This is a design run on a DUF309 domain-containing protein from Hyphomicrobiales, starting from an antibody Fv, with residues numbered sequentially along each chain.

Target: MKIVAVEDSLNSDVFRWGIDLFNHGYYWEAHEAWEPLWHAAQQSAQHRQFFKGLILLAAAGVKIREGKRVAAARHAARAAALFRRVALLPSRPF

Starting design: VH: EVQLVESGGGLIQPGGSLRLSCAASGFTFSKSSMSWVRQAPGKGLEWVSVISSSGSTYYADSVKGRFTISRDNSKNTLYLQMSSLRAEDTAVYYCARLHALIMTYWGQGTMVTVSS VL: DIQMTQSPFTLSASVGDRVTITCRASQSIGRFLNWYQQKPGKAPKLLIYAARYLQSGVPSRFSGSESGTDFTLTISSLQPEDFATYYCQQFLRRYYTFGQGTKVEIK

This is the structural model for those sequences.
Amino acid sequence: MKIVAVEDSLNSDVFRWGIDLFNHGYYWEAHEAWEPLWHAAQQSAQHRQFFKGLILLAAAGVKIREGKRVAAARHAARAAALFRRVALLPSRPF
Amino acid sequence: EVQLVESGGGLIQPGGSLRLSCAASGFTFSKSSMSWVRQAPGKGLEWVSVISSSGSTYYADSVKGRFTISRDNSKNTLYLQMSSLRAEDTAVYYCARLHALIMTYWGQGTMVTVSS
Amino acid sequence: DIQMTQSPFTLSASVGDRVTITCRASQSIGRFLNWYQQKPGKAPKLLIYAARYLQSGVPSRFSGSESGTDFTLTISSLQPEDFATYYCQQFLRRYYTFGQGTKVEIK
Repeated sequence: MKIVAVEDSLNSDVFRWGIDLFNHGYYWEAHEAWEPLWHAAQQSAQHRQFFKGLILLAAAGVKIREGKRVAAARHAARAAALFRRVALLPSRPF
Repeated sequence: EVQLVESGGGLIQPGGSLRLSCAASGFTFSKSSMSWVRQAPGKGLEWVSVISSSGSTYYADSVKGRFTISRDNSKNTLYLQMSSLRAEDTAVYYCARLHALIMTYWGQGTMVTVSS
Repeated sequence: DIQMTQSPFTLSASVGDRVTITCRASQSIGRFLNWYQQKPGKAPKLLIYAARYLQSGVPSRFSGSESGTDFTLTISSLQPEDFATYYCQQFLRRYYTFGQGTKVEIK
């Protein structure tokens, strides 16, 4: 999927930065990095759902760090459901 | 244009309390994380506290238990309630808007002086 | 906790000089470091984010780089408006830490 910042090259850099944060295990920070992208994605249901999925994955990581495995699984399940919905939407990702 | 205007600073005795305000405009306040950063006269920057757009709060060790960060999204206003003030809390207090962990905009600051 | 140590504390330079400021993290922080500029009596201003990317409107004479836990800010040809104090800042583990600052002064 092509990642497009809504209006700002900072937001495109921030998306990739969030991936780096997540992959280093900094889940709260990844959540904070991606949350503005979710708020900015008002005109694209695909982007809004995709970023919400990322935020929920980050939240699951935070819950894992806290030892709250039931809450982590719930967040992860919600994220998976959103990613499946994005995969079924017609293009613009299509 | 993003604007952040701090107010509520002044002279206070040790042990006293003070509430700082930061009026925000030019962006969707409710969707931004916000922070307080302070600077003692002639010294460097010191992070004080952060509040996320969802209301989660975190504090520097030096102020934990004495300061409370809060926000009123209906008034586009960030607050810092300070209590049990000490001389080492003397500083200019800045509010800052965060974008993805980056303090992208800063106010001009308000001075808090804690002195007998 | 993560400590950020800047050097030098004060740097004297002339217009046109190449200036290098160093920030060392006490442990690995990846590229999760920002640089801010502060002029006397003014609020700080974001200069560089993610160790090496220039904020919009920042002149190209500014650059950042990293090697391990060492981060550098370089001004390739110092201008009169660049006399200021520079701070590095990390933000990992829900805690923000600034370096002590480097004041760049007229020689």

Every structure and every outcome below is computed, not measured, so an experiment could disagree with any of them.

## Trial 1: heavy position 99

Q: State how the H to Y mutation at heavy position 99 alters the interaction between the binder and the target.

A: The interaction is predicted to be enhanced, and the mutant becomes the baseline. Position 99 is in CDR-H3. The old H99 rests against the target's L10 and P36 and hydrogen-bonds to N11. Y99 packs against M1, I3, V14 and P36 instead, and its side chain hydrogen-bonds to the backbone of V4. Light Y49 also moves, leaving L10 and D13 for M1. A likely reason is that tyrosine offers a larger aromatic surface to a mostly greasy patch and still has a hydroxyl for hydrogen bonding.

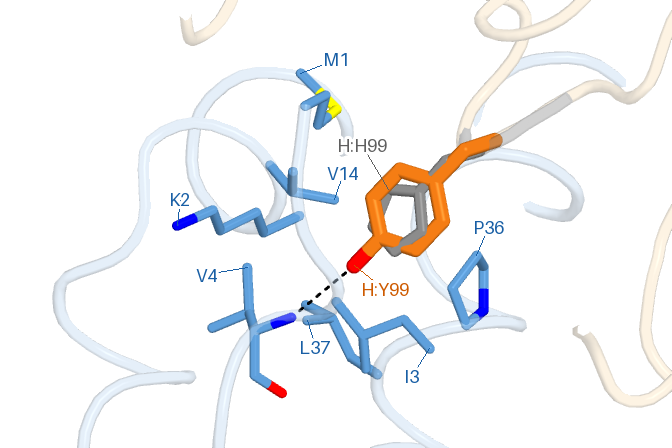
H to Y at heavy position 99, with the old side chain in gray, the new one in orange and target residues including M1, I3, V14 and P36 in blue. Each close-up shows one of several predicted models, with close polar atoms joined by dashes; the discussion ignores those that don't recur across predictions.

## Trial 2: heavy position 100, light position 32

Q: Does binding rise with A to L at heavy position 100 and F to Y at light position 32?

A: It doesn't; the model predicts much weaker binding, and the baseline stays. In the baseline, heavy A100 (CDR-H3) sits against the target's A33, while light F32 (CDR-L1) packs against W17, D20 and L21. With both mutations in place, the model no longer settles on a reliable placement, so there are no new contacts to read. One plausible reason is that leucine is too bulky for the spot alanine fills, but the two mutations arrive together and the blame can't be divided.

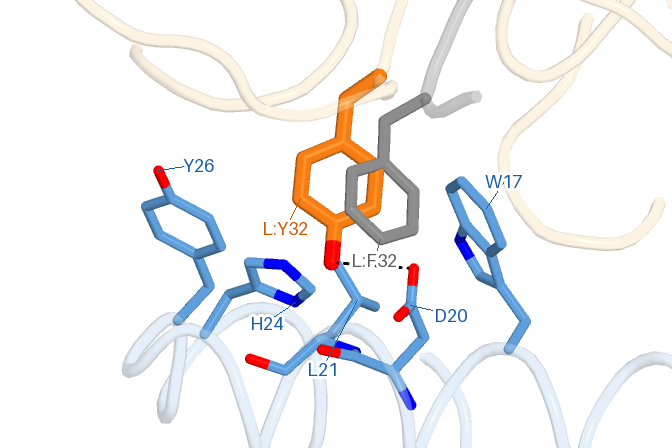
F to Y at light position 32, shown with target residues W17, D20, L21, H24 and Y26.

## Trial 3: heavy positions 50 and 101, light positions 49 and 53

Q: What is the expected affinity change for the mutant with V50P and L101V in the heavy chain and Y49R and Y53L in the light chain?

A: A decrease, so the baseline stays. Heavy L101 (CDR-H3) touches the target's W28, E29 and E32; V101 keeps the two glutamates but loses W28. Light Y49, a framework residue, packs against M1, and R49 trades that for a salt bridge with D13. Heavy position 50 has no steady contact before or after, and light position 53 only grazes D13 either way. Heavy Y99 also lets go of M1 and the V4 backbone. Valine's shorter side chain may explain the lost W28 contact, though four mutations share the result.

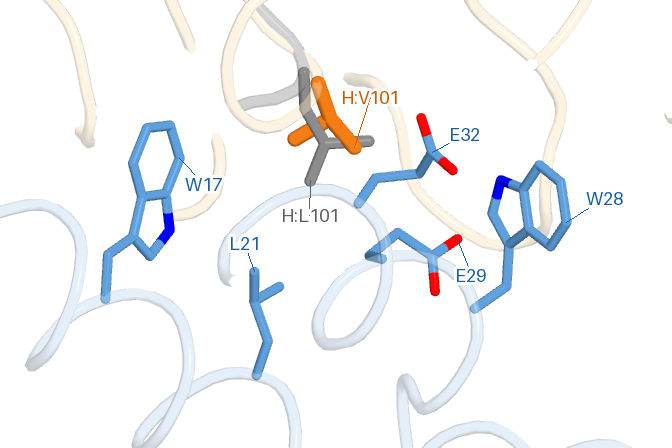
L to V at heavy position 101, shown with target residues W17, L21, W28, E29 and E32.

## Trial 4: heavy positions 33 and 100

Q: Suppose someone swapped in S to N at heavy position 33 and A to G at heavy position 100. Would that be an upgrade for binding?

A: No, the prediction is a severe downgrade, and the baseline stays. S33 (CDR-H1) hydrogen-bonds to the target's E32, and A100 packs against A33. The model can't place the mutant dependably, so neither new residue has contacts to compare. Glycine has no side chain to put against A33, which may be part of the problem, but nothing here separates it from the change at 33.

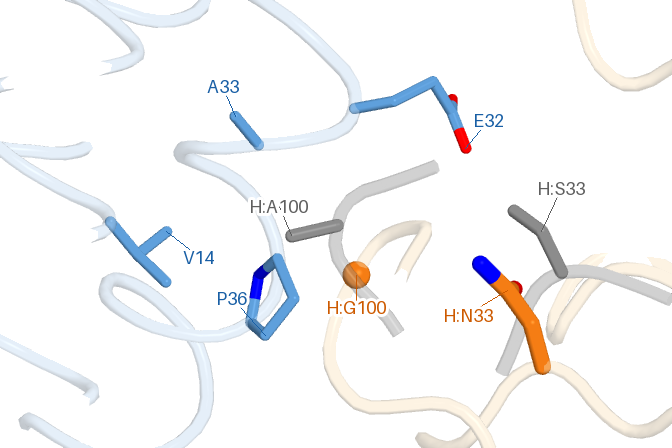
S to N at heavy position 33 and A to G at heavy position 100, shown with target residues V14, E32, A33 and P36.

## Trial 5: light position 92

Q: State how the L to N mutation at light position 92 alters the interaction between the binder and the target.

A: The interaction is predicted to be badly diminished, and the baseline stays. L92 is in CDR-L3 and packs against the target's Y26. With N92, the model finds no dependable arrangement of the two proteins. This mutation is tried alone, so the loss belongs to it. The probable reason is polarity: asparagine is a poor replacement for a greasy side chain that lies against an aromatic ring.

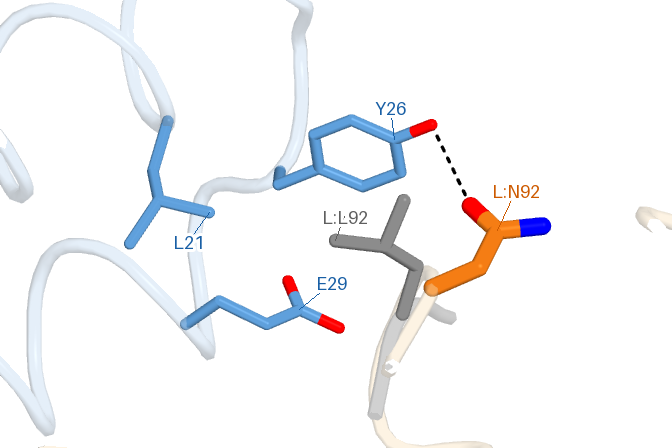
L to N at light position 92, shown with target residues L21, Y26 and E29.

## Trial 6: heavy position 101, light position 31

Q: Does L to F at heavy position 101, together with R to K at light position 31, raise binding?

A: It doesn't; predicted binding drops sharply, and the baseline stays. Heavy L101 packs against the target's W28, E29 and E32, while light R31 (CDR-L1) has no steady contact in this baseline. The mutant's placement is too uncertain to interpret. Since lysine keeps arginine's positive charge, the bulkier phenylalanine looks like the likelier culprit, but the pair is never split.

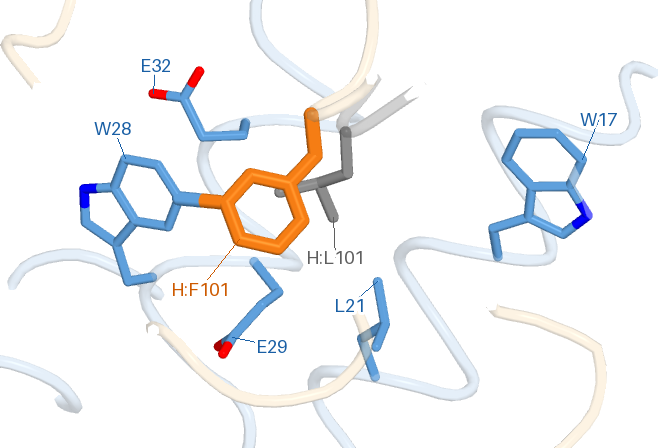
L to F at heavy position 101, shown with target residues W17, L21, W28, E29 and E32.

## Trial 7: heavy position 102, light position 30

Q: What is the expected affinity change for the mutant with I to L at heavy position 102 and G to D at light position 30?

A: An increase, and this mutant becomes the baseline. Heavy position 102 (CDR-H3) touches the target's M1 both before and after. Light G30 (CDR-L1) touches nothing steadily, whereas D30 packs against H24 and hydrogen-bonds to Y26. Around them, light F32 reaches H24 and the backbone of heavy A100 hydrogen-bonds to W17, while light R94 loses its backbone hydrogen bond to E29. Aspartate brings a polar side chain where glycine has none, which probably helps, though the two mutations are not tested apart.

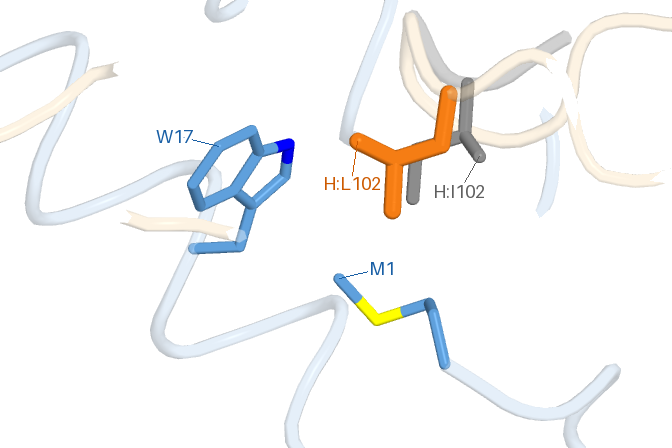
I to L at heavy position 102, shown with target residues M1 and W17.

## Trial 8: heavy position 100, light positions 30, 49 and 91

Q: Suppose someone swapped in A100L in the heavy chain with D30N, Y49Q and F91L in the light chain. Would that be an upgrade for binding?

A: No, it is predicted to be a large downgrade, and the baseline stays. All four residues are in use beforehand. Heavy A100 packs against the target's A33 and hydrogen-bonds to W17 through its backbone; light D30 holds H24 and Y26; light Y49 touches M1 and hydrogen-bonds to D13; light F91 (CDR-L3) lies against W17. Afterwards the model has no trustworthy placement. Leucine's size at heavy 100 may again be a problem, but any of the four could be responsible.

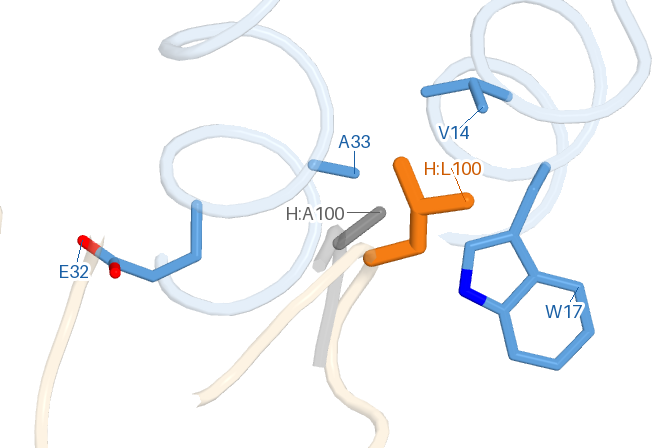
A to L at heavy position 100, shown with target residues V14, W17, E32 and A33.

## Trial 9: heavy positions 31, 53 and 54, light position 31

Q: State how K31R, S53P and S54D in the heavy chain, with R31I in the light chain, alter the interaction between the binder and the target.

A: The interaction is predicted to be enhanced, and this mutant becomes the baseline. The binder shifts on the target. Heavy K31 (CDR-H1) leaves H39, and R31 packs against W28 with a backbone hydrogen bond to it. Heavy S53 (CDR-H2) gives up a hydrogen bond to E35, and P53 packs against W28. Light R31 loses a salt bridge with D20, and I31 rests against W17 and D20. Heavy D54 touches nothing steadily. Heavy Y99 swaps M1, K2 and I3 for E32, and hydrogen-bonds to the backbone of E32 and A33. Greasy proline plausibly suits tryptophan's broad ring, but the gain belongs to the group.

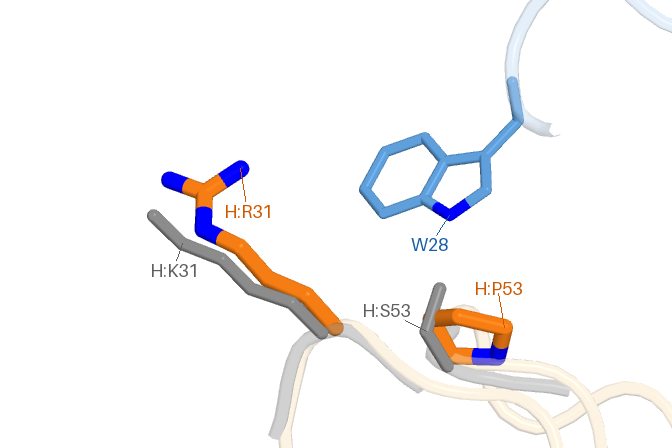
K to R at heavy position 31 and S to P at heavy position 53, with the old binder laid onto the new pose and target residue W28 drawn.

## Trial 10: heavy position 101

Q: Does L to P at heavy position 101 raise binding?

A: It doesn't; it is predicted to lower it greatly, and the baseline stays. In the shifted pose, L101 packs against the target's L21, Y26 and E29. P101 keeps L21 and E29 but loses Y26. The damage spreads: heavy R31 loses both its contacts with W28, and heavy Y99 loses its hydrogen bond to the A33 backbone. Proline is rigid, so it may force the loop into a different shape. Here the mutation stands alone, and so does the blame.

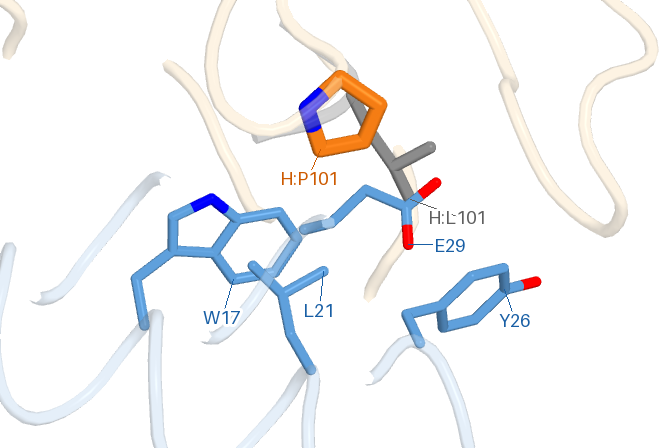
L to P at heavy position 101, shown with target residues W17, L21, Y26 and E29.

## Trial 11: light position 56

Q: What is the expected affinity change for the S to I mutant at light position 56?

A: None to speak of, so the baseline stays. S56 (CDR-L2) only grazes the target's M1, and I56 has no steady contact at all. A greasier side chain probably gains nothing where there is so little target surface to cover.

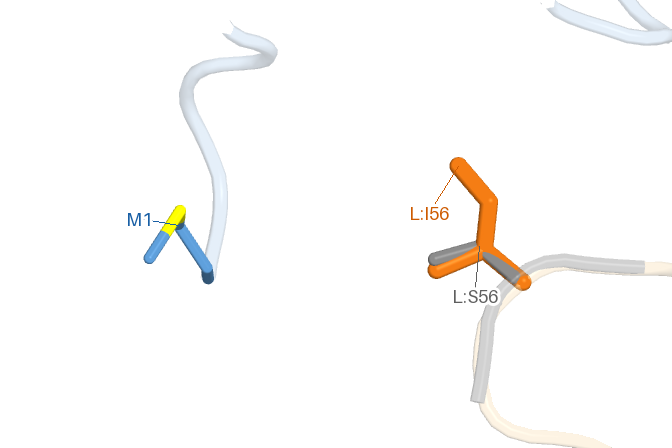
S to I at light position 56, shown with target residue M1.

## Trial 12: heavy position 53

Q: Suppose someone swapped in P to S at heavy position 53. Would that be an upgrade for binding?

A: No, a steep downgrade is predicted, and the baseline stays. P53 packs against the target's W28; with S53, the model loses any firm placement. Serine is small and polar, so it likely makes a poor partner for tryptophan. The starting design carries serine here too, but in a different pose where it hydrogen-bonds to E35. In the present pose, this single mutation shows that the prediction leans heavily on proline.

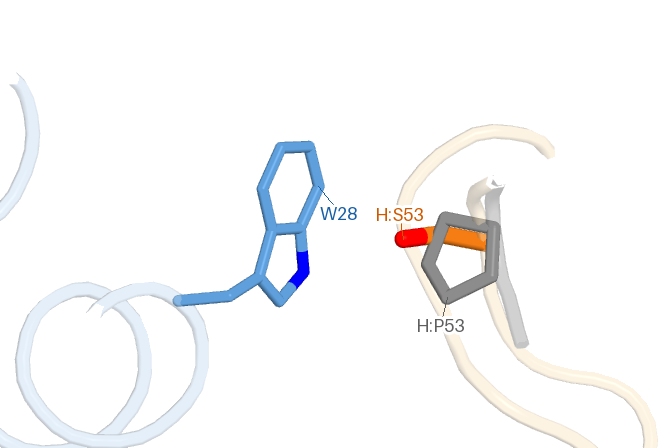
P to S at heavy position 53, with the mutant laid onto the earlier design's pose and target residue W28 drawn.

## Trial 13: heavy positions 31, 32 and 101, light position 93

Q: State how R31L, S32R and L101V in the heavy chain, with R93A in the light chain, alter the interaction between the binder and the target.

A: The interaction is predicted to be strongly diminished, and the baseline stays. Some contacts survive: heavy L31 still holds W28, and light A93 keeps its backbone hydrogen bond to Y26. Heavy R32 even gains a salt bridge with the target's E32. But heavy V101 loses Y26 while picking up W17, heavy Y99 lets go of A33, and light Y49 loses its hydrogen bond to the V14 backbone. Valine's shorter reach may contribute, but the contacts don't single out one cause.

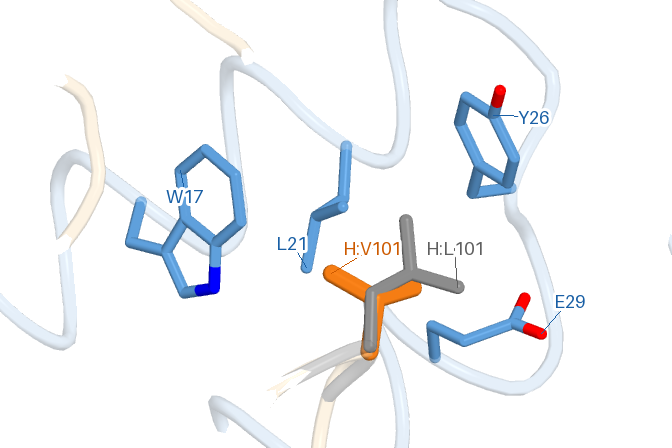
L to V at heavy position 101, shown with target residues W17, L21, Y26 and E29.

## Trial 14: light positions 32 and 91

Q: Does F to Q at light position 32, paired with F to W at light position 91, raise binding?

A: It doesn't; binding is predicted to be far weaker, and the baseline stays. F32 packs against the target's W17, H24 and Y26, while Q32 keeps only a hydrogen bond to Y26. At 91, phenylalanine touches W17, and tryptophan touches both W17 and Y26. Heavy Y99 also loses A33. Glutamine has no aromatic ring to set against these residues, a likely weakness, though the change at 91 can't be cleared.

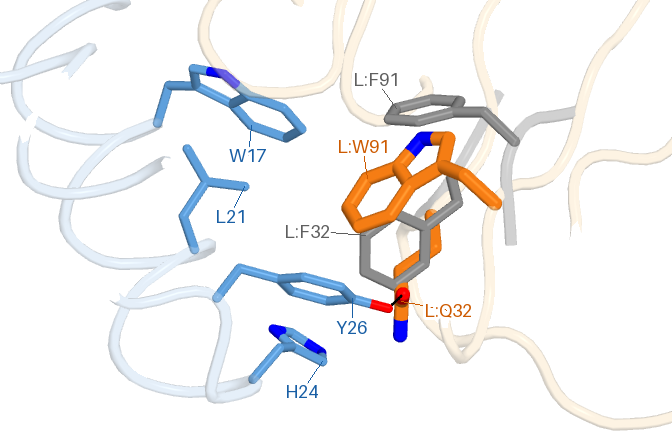
F to Q at light position 32 and F to W at light position 91, shown with target residues W17, L21, H24 and Y26.

## Trial 15: heavy position 56, light positions 30, 31 and 94

Q: What is the expected affinity change for the mutant with S56N in the heavy chain and D30S, I31R and R94K in the light chain?

A: A decrease, and the baseline stays. Light R31 gains a salt bridge with the target's D20 but gives up I31's packing against W17. Light K94 (CDR-L3) still touches Y26 yet loses R94's salt bridge with E29. Light S30 merely grazes H24, where D30 hydrogen-bonds to it. Heavy position 56 has no steady contact either way. Heavy Y99 again loses A33, and light Y49 loses the V14 backbone. Serine's shorter, uncharged side chain may be why the H24 contact fades, but the overall loss is shared.

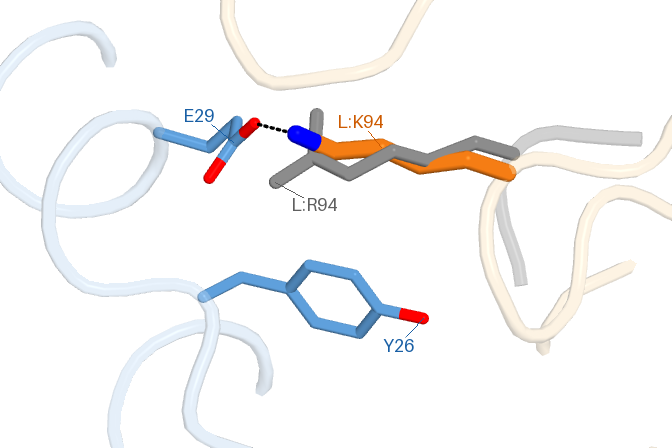
R to K at light position 94, shown with target residues Y26 and E29.

## Trial 16: light positions 49 and 54

Q: Suppose someone swapped in Y to E at light position 49 and L to R at light position 54. Would that be an upgrade for binding?

A: No, a major downgrade is predicted, and the baseline stays. Y49 packs against the target's W17 and hydrogen-bonds to the V14 backbone; L54 (CDR-L2) hydrogen-bonds to D13 through its own backbone. In the mutant, the binder sits differently. E49 forms a salt bridge with R78, and the backbone of R54 hydrogen-bonds to R74. Opposite charges attract, so glutamate may help draw the binder towards R78, but the two mutations are not separated.

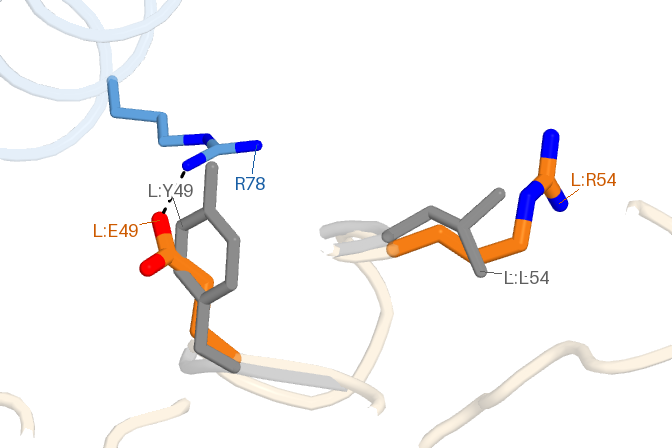
Y to E at light position 49 and L to R at light position 54, with the old binder laid onto the new pose and target residue R78 drawn.

## Trial 17: heavy positions 32 and 102, light positions 31 and 54

Q: State how S32T and L102T in the heavy chain, with I31F and L54Q in the light chain, alter the interaction between the binder and the target.

A: The interaction is predicted to be diminished, and the baseline stays. Heavy L102 packs against the target's W17, and T102 has no steady contact. Light F31 keeps W17 and D20 and adds H24, but light Q54 only grazes D13, losing the backbone hydrogen bond. Heavy position 32 grazes E32 either way. Heavy Y99 loses P36, and light Y53 loses its hydrogen bond to D20. Threonine is smaller and more polar than leucine, so it probably suits W17 less, though it is one change of four.

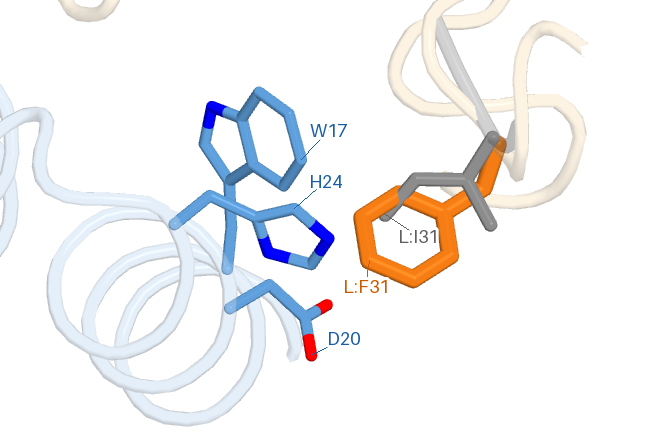
I to F at light position 31, shown with target residues W17, D20 and H24.

## Where the run ends

The best design is the mutant from trial 9, predicted to bind far better than the start. It carries K31R, S53P, S54D, H99Y and I102L in the heavy chain, and G30D and R31I in the light chain.

Final design: VH: EVQLVESGGGLIQPGGSLRLSCAASGFTFSRSSMSWVRQAPGKGLEWVSVISPDGSTYYADSVKGRFTISRDNSKNTLYLQMSSLRAEDTAVYYCARLYALLMTYWGQGTMVTVSS VL: DIQMTQSPFTLSASVGDRVTITCRASQSIDIFLNWYQQKPGKAPKLLIYAARYLQSGVPSRFSGSESGTDFTLTISSLQPEDFATYYCQQFLRRYYTFGQGTKVEIK

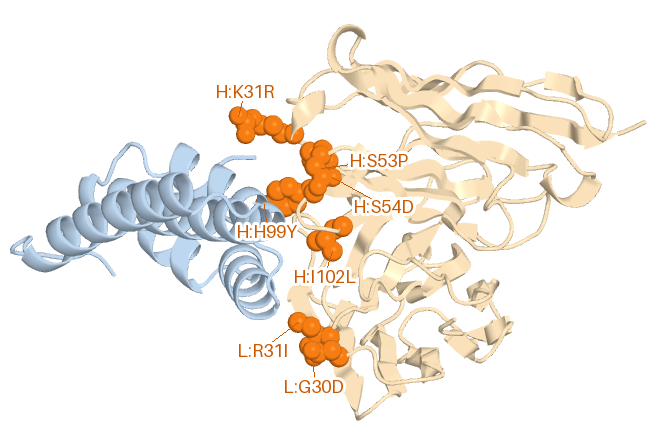
The whole final complex, with the target in pale blue, the binder in pale orange and the side chains that differ from the start as orange spheres.

## What this target wants from a binder

The predictions favor a binder that covers the target's aromatic residues, W17, Y26 and W28, with greasy and aromatic side chains, and adds a few polar contacts around them.

In the heavy chain, the clearest requirements are leucine at 101 and, in the final pose, proline at 53 against W28. Proline at 101 and serine at 53 each fail alone. Valine and phenylalanine at 101 also lose, but only in company. Tyrosine at 99 is a gain by itself. Position 100 seems to want something small that still has a side chain: leucine and glycine both lose, always alongside other changes. At 102, a greasy residue facing W17 looks better than threonine, with the same caveat.

In the light chain, leucine at 92 matters in the earlier pose, where asparagine alone is ruinous. Phenylalanine at 32 and 91, tyrosine at 49 and isoleucine at 31 all meet W17, and every replacement tried once they are in place loses, though never in isolation. Aspartate at 30 and arginine at 94 appear useful for reaching H24 and E29. Position 56 hardly matters.

What to avoid, on these predictions, is polar side chains where the binder meets aromatic rings, extra bulk at heavy 100, and proline at heavy 101. A new salt bridge is no guarantee either: several losing mutants gain one while giving up contacts elsewhere.